Q: The target is an alpha/beta fold hydrolase from Streptomyces viridochromogenes: MRRMVDAAVSIGGLIDTVFSPEAAARLRFGMPGIFGNSLRLDAEPSLAELQAAMAAFSLRTQGLLDDWGSDPVPLLYVNGDQDQHVPADDSRPLESRPNTVVRLVPNATHCAMQKAQEIVPWSLQWLRDQLA

The starting minibinder has 64 residues: MRKAILEMEGLRIDKFEDGILTFYMQLGPDHIVEVTLDFDDPEDQERIKELTADYVEHLKKAMQ

Structure prediction before any mutation:
């Protein structure tokens, strides 16, 4: 987020989590449509290709957790606190990031999907407020 | 010009620029929907709700 945008929202994104090969294989079997676009994979990736792409998706493996700068781009991070793939404490490194709001939605799973009708409009309004 | 992004699993890249929102929602390996909406238009506010519902249904199916 190096001045390519003026504000950002991440819902269900990976901050500190890096999936194991076994976890990646399970997600590929259940989530190829979701990860195919986000991970830029062919329709039939090997397990190694899937693991590498998912590791690159994490902020930890991108080396982005150790240097926020003094005035980083405003960030809103949202996820459900019952997410079985991205643990609730995945966002802990963001606690030291300036200009950052973390919202862990109670009793919701990945991307806070049970509350999406509240969360998505609220997140868009947050973005609009940052851009005003 | 000010630019913003929102990222959810299953959405590739959103642009939120001058109140204009672009959704990229992946519904299958080769099926990506691109929709441009005006956040300040009440009719488009309703479309955002509809797109969100479609996305949630896609997520529930994918997470099973």
């Amino acid at each position: 987020m190096r001045r390519m945008v003026d504000a950002a929202v991440s819902i269900g994104g990976l901050i500190d989590t890096v999936f194991s090969p076994e976890a990646a294989a399970r997600l590929r079997f259940g989530m190829p449509g979701i990860f195919g676009n986000s991970l830029r994979l062919d329709a039939e990736p090997s397990l190694a290709e899937l693991q590498a792409a998912m590791a690159a998706f994490s902020l930890r493996t991108q080396g982005l957790l150790d240097d926020w700068g003094s005035d980083p781009v405003p960030l809103l991070y949202v996820n459900g606190d019952q997410d079985q793939h991205v643990p609730a404490d995945d966002s802990r490194p963001l606690e030291s990031r300036p200009n950052t709001v973390v919202r862990l939605v109670p009793n919701a799973t990945h991307c806070a999907m049970q509350k999406a009708q509240e969360i998505v409009p609220w997140s868009l309004q947050w973005l609009r407020d940052q851009l005003a | 010009m000010r630019k913003a992004i929102l990222e959810m699993e299953g959405l590739r890249i959103d642009k939120f620029e001058d109140g204009i929102l672009t959704f990229y929602m992946q519904l299958g390996p080769d099926h990506i929907v691109e929709v441009t909406l005006d956040f300040d238009d009440p009719e488009d506010q309703e479309r955002i709700k509809e797109l969100t519902a479609d996305y949630v249904e896609h997520l529930k199916k994918a997470m099973q």

Where do they meet?

A: The binder's first strand pairs with the target's strand at A7 to I11, while its sheet and helix cover the target's helical surface around V120, L124, L127, R128 and L131. All structures and outcomes here are computed predictions, untested by experiment.

Q: The first round mutates the binder's T52 to give T52V. What is the predicted impact on binding strength?

A: Essentially none. In the binder's helix, valine meets the target's A116, Q117 and V120 just as the similarly shaped threonine does, so the hydroxyl seems dispensable. The starting design remains the current lead.

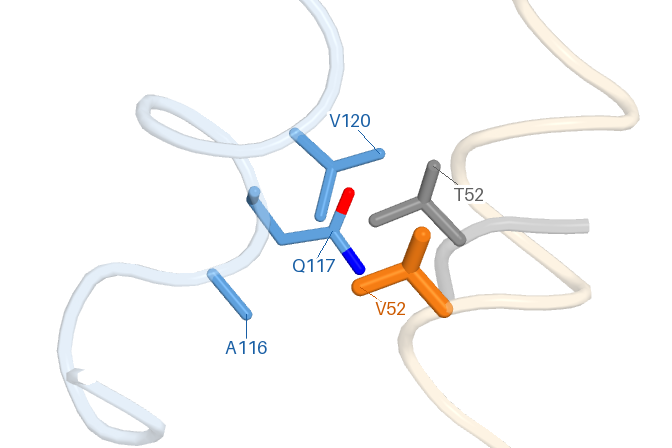
T52V beside the target's A116, Q117 and V120, with the old side chain gray, the new one orange and target residues blue. Throughout, dashed lines are the polar contacts of just the one model drawn; the text goes by what most predictions agree on, which may be fewer bonds.

Q: Is R2L predicted to be a neutral change?

A: Yes, and it is set aside. The binder's loop arginine touches the target's D6 and L131 and hydrogen-bonds to the L131 backbone. Leucine makes no lasting contact, which suggests those interactions contribute little.

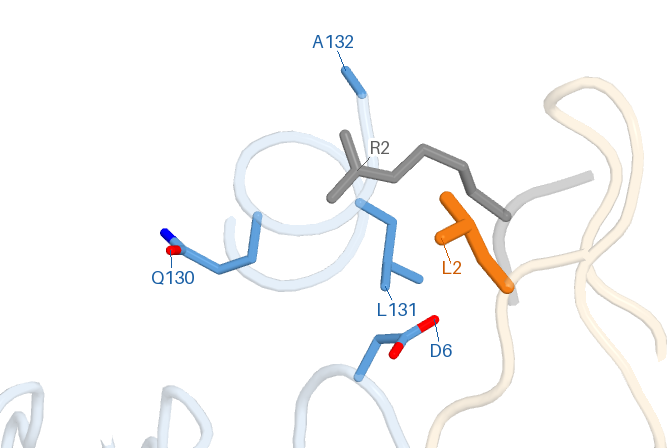
R2L near the target's D6, Q130, L131 and A132.

Q: Does I5W improve predicted binding, or is it a liability?

A: It improves it greatly, giving a new lead. Tryptophan keeps the first strand's backbone hydrogen bonds to the target's A7 and V9, and its contact with the target's V5. Its broad ring also reaches the target's A8, Q62 and L64, plausibly burying more nonpolar surface.

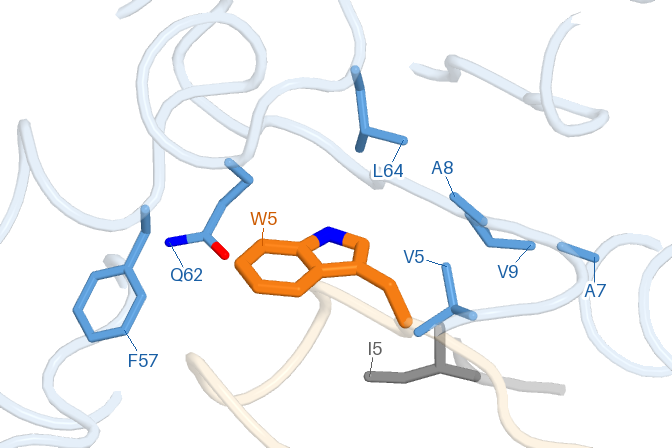
I5W among the target's V5, A8, Q62 and L64.

Q: Compare the W5Y variant with the current lead: which is expected to bind more tightly?

A: They look equivalent, so W5 stays. Tyrosine reaches the same target residues and adds a hydrogen bond to the target's F57 backbone, while the binder's A4 loses the target's L131. Either ring appears to suit this spot.

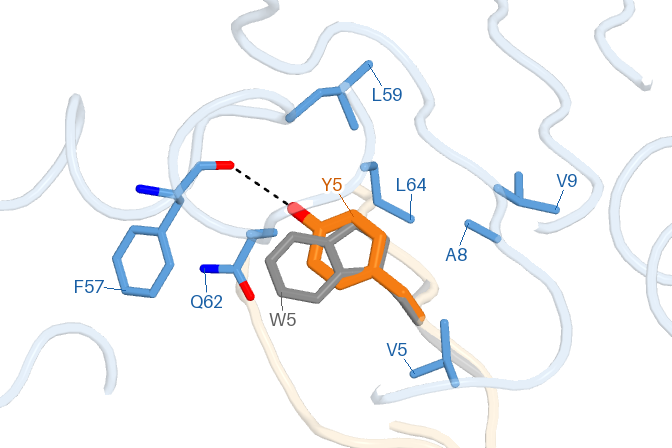
W5Y near the target's A8, F57, Q62 and L64.

Q: True or false: with K15L, predicted binding falls below that of the current lead.

A: False; it holds about level, and the lead stands. Lysine, on the binder's second strand, has no stable partner, whereas leucine settles against the target's L127, R128 and L131. Losses elsewhere may offset that, including binder R2's salt bridge to target D6 and binder M8's contact with target V120.

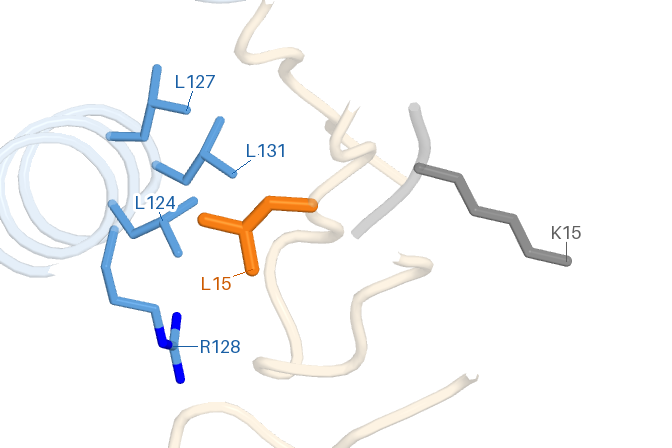
K15L by the target's L127, R128 and L131, with the old binder overlaid on the new pose.

Q: What do W5F, K60L and A62L together do to predicted binding strength?

A: It drops sharply, so all are discarded. Phenylalanine keeps the strand pairing but misses the target's L64. In the binder's helix, L60 rests on the target's M113, which lysine only grazes, and L62 meets the target's I34 as alanine does. Binder M63 loses target H110. These modest shifts leave the size of the drop unexplained, and no single mutation can be blamed.

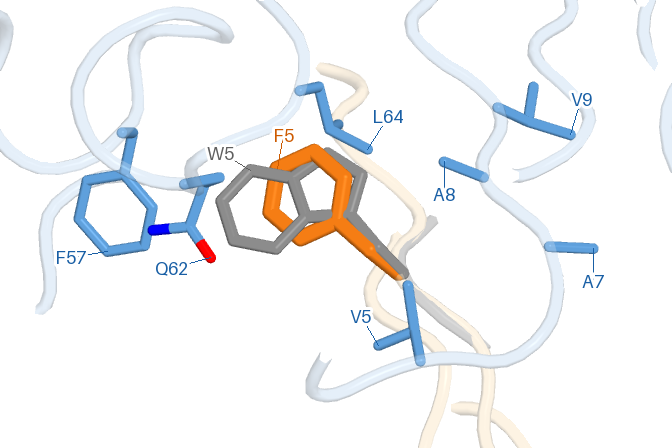
W5F near the target's V5, A8, Q62 and L64.

Q: Is the pair E43K and T52V neutral in the predictions?

A: No, it's detrimental, and the lead is unchanged. Binder position 43, in the helix, has no regular target partner with either charge, and V52 keeps threonine's contacts. Binder L11 loses target F57. Since T52V was neutral earlier, suspicion falls on the charge reversal, though that earlier round lacked W5.

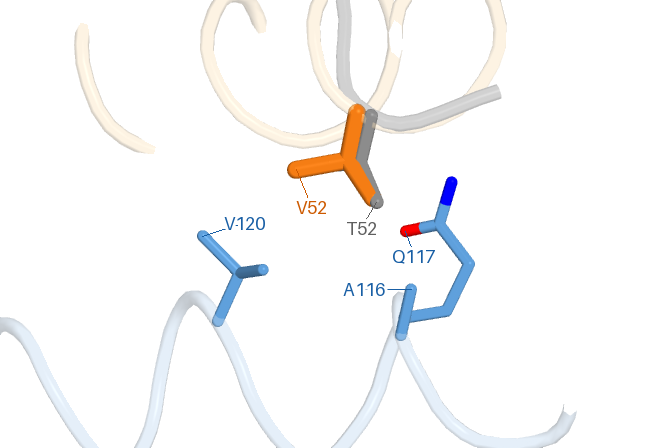
T52V against the target's A116, Q117 and V120.

Q: Are A4S, I32H and T52F together a predicted improvement or a liability?

A: A severe liability, and they are dropped. The variant has no reliable pose, so its contacts can't be read. In the current lead, A4 nestles against the target's L127 and L131, I32 on the fourth strand brushes the target's R40, and T52 faces the target's helix. Polarity at 4 or bulk at 52 could disrupt the fit, but the causes can't be separated.

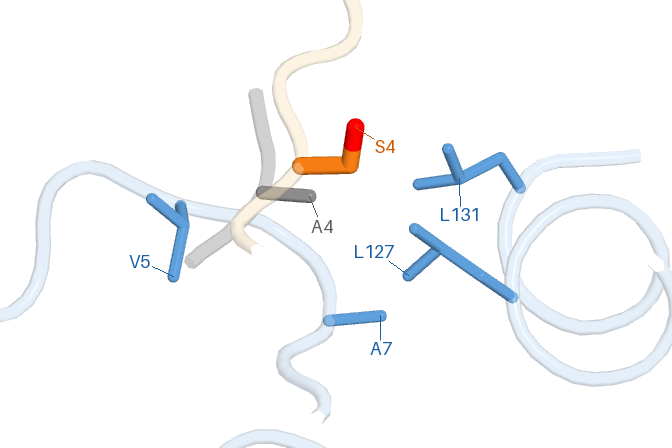
A4S near the target's V5, A7, L127 and L131.

Q: Which is modelled to bind more tightly, the current lead or a variant with W5V and K15L?

A: The variant, which takes over as lead. Valine gives up the target's Q62 and L64 but retains its V5, A8 and the strand pairing, while L15 meets the target's L127 and R128. The pose shifts, bringing binder A4 onto target A7 and binder L6 onto target I11 and L124.

K15L alone was neutral, so valine helps when L15 is present, perhaps by letting the strand seat differently. A large ring at position 5 is evidently only one way to fit.

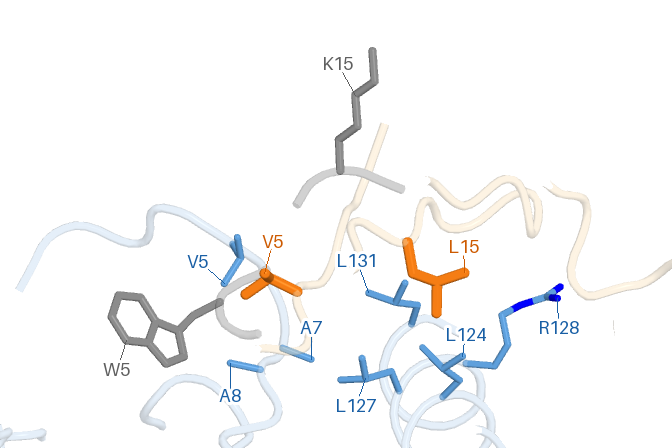
W5V and K15L with the target's V5, A8, L127 and R128.

Q: True or false: L15M, L59M and K60G together weaken predicted binding.

A: False; it is about as strong, and none is kept. M15 extends leucine's contacts to the target's L124 and L131. In the binder's helix, M59 stays on the target's M113 while G60 lets go of it, and binder K49 and A53 lose target Q117. Gains and losses may cancel.

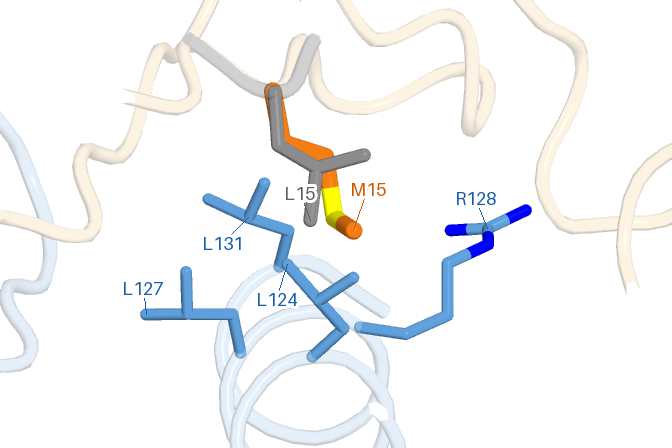
L15M along the target's L124, L127, R128 and L131.

Q: How do M8Q and F39L affect predicted binding strength?

A: It decreases, so both are rejected. On the binder's first strand, methionine touches the target's I11 and C111, but polar glutamine keeps only I11. The binder's loop residue F39 spans the target's L124, Q125 and R128, while the smaller leucine reaches only L124. Either loss of coverage could be responsible.

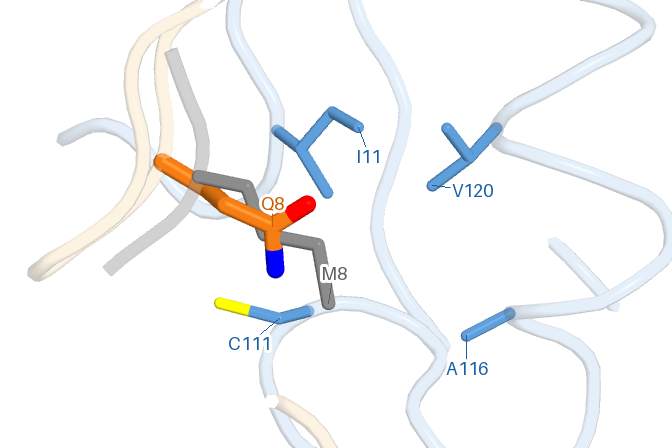
M8Q near the target's I11, C111, A116 and V120.

Q: Is F16K expected to be neutral for binding?

A: Yes, and F16 stays. In the current lead this second-strand phenylalanine only skims the target's L131, and lysine likewise skims L131 and R128. So peripheral a position can apparently accept a charge.

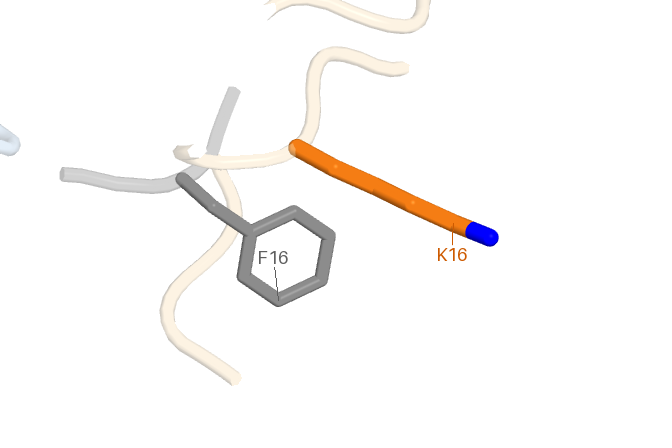
F16K, with no target residue close enough to be drawn.

Q: Does I48K help or hurt predicted binding?

A: It hurts, and is not adopted. Isoleucine in the binder's helix lies against the target's L124, whereas lysine hardly reaches it. Binder A53 also loses target Q117. A charge is probably unwelcome beside this hydrophobic patch, and may disturb the binder's own packing.

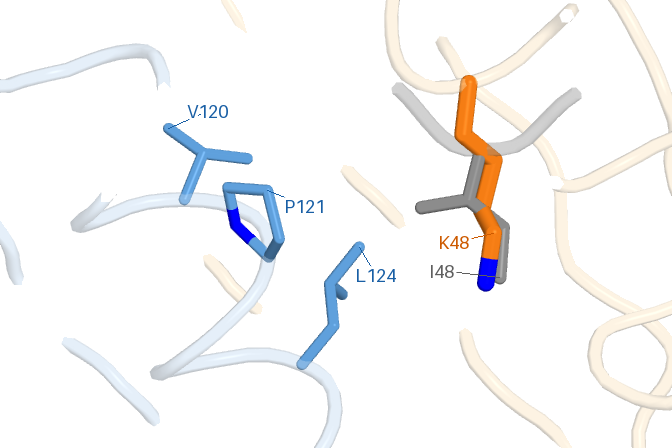
I48K facing the target's V120, P121 and L124.

Q: Between the current lead and a variant with M8Q and E17A, which has the tighter predicted binding?

A: The current lead, which stays. Q8 again keeps the target's I11 and loses C111, while shortening the binder's loop residue E17 leaves only glancing contact with the target's L131 and R128. Both variants containing M8Q fare worse, which points to methionine mattering, although M8Q never appears alone.

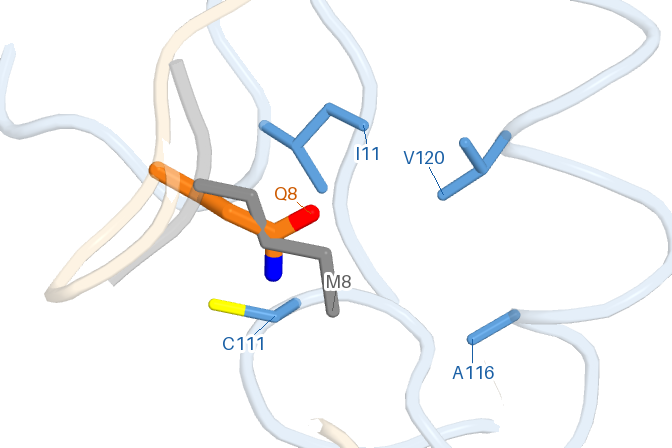
M8Q beside the target's I11 and C111.

Q: True or false: with I13V, V33E and A62V, the binder is predicted to bind less well than the current lead.

A: False; predicted binding improves, and all three carry forward. V13, on the second strand, preserves isoleucine's contact with the target's L124. Position 33, on the fourth strand, has no settled target contact before or after. At the helix end, V62 reaches the target's F29, where alanine had no partner.

Binder L15 also gains target L131 and binder V56 gains target A116, while binder I48 leaves target L124. The added nonpolar contacts may explain the gain, but the credit belongs to the trio.

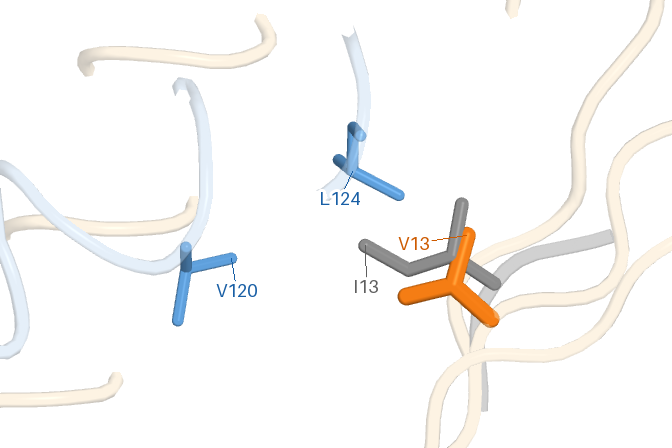
I13V near the target's V120 and L124.

Q: What is the predicted impact of G10A, D41N and T52V?

A: Binding weakens greatly, and the lead is retained. The binder adopts a different pose. Its loop residue G10 brushes the target's G30, whereas alanine brushes the target's I11, G12, G13 and C111. V52 keeps the target's V120 but trades Q117 for P121, and loop position 41 remains without a partner. The loop may need glycine's flexibility, though that is not isolated here.

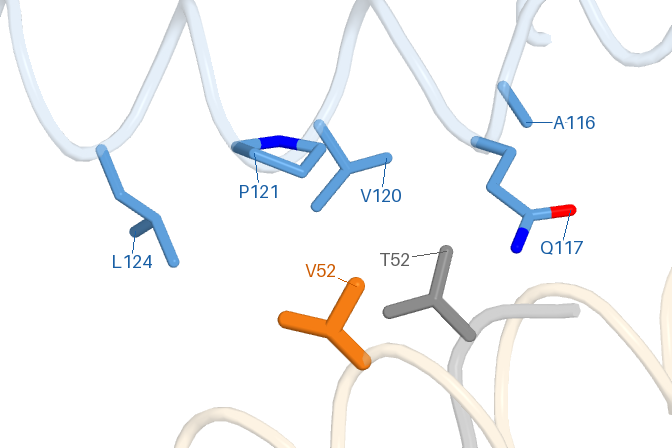
T52V near the target's Q117, V120 and P121.

Q: Which design is best overall?

A: The one carrying I5V, I13V, K15L, V33E and A62V relative to the start. It is predicted to bind far better, with a confidently modelled interface: MRKAVLEMEGLRVDLFEDGILTFYMQLGPDHIEEVTLDFDDPEDQERIKELTADYVEHLKKVMQ

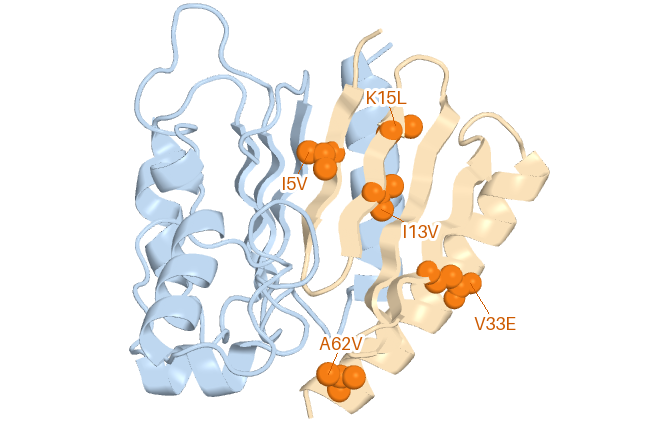
The final complex, with the target pale blue, the binder pale orange and side chains that differ from the start as orange spheres.

Q: What does this target want from a binder?

A: The predictions favor a strand, binder residues 3 to 7, paired with the target's backbone from D6 to I11. Position 5 takes tryptophan or tyrosine, or better still valine combined with L15. Small A4 fits by the target's L127 and L131, and M8 covers its I11 and C111.

They also favor nonpolar coverage of the target's L124 to L131 by binder L6, V13, L15, F23 and F39, with binder D40 forming a salt bridge to target R128. On the binder's helix, compact T52 and V56 sit by target Q117, L59 and M63 meet target M113, and V62 reaches target F29.

Binder positions 2 and 16 look tolerant, while lysine at 48 is best avoided. Polar residues at 4 or 8, a smaller residue at 39, bulk at 52 and replacing G10 all warrant caution, though each is implicated only in combination with other mutations.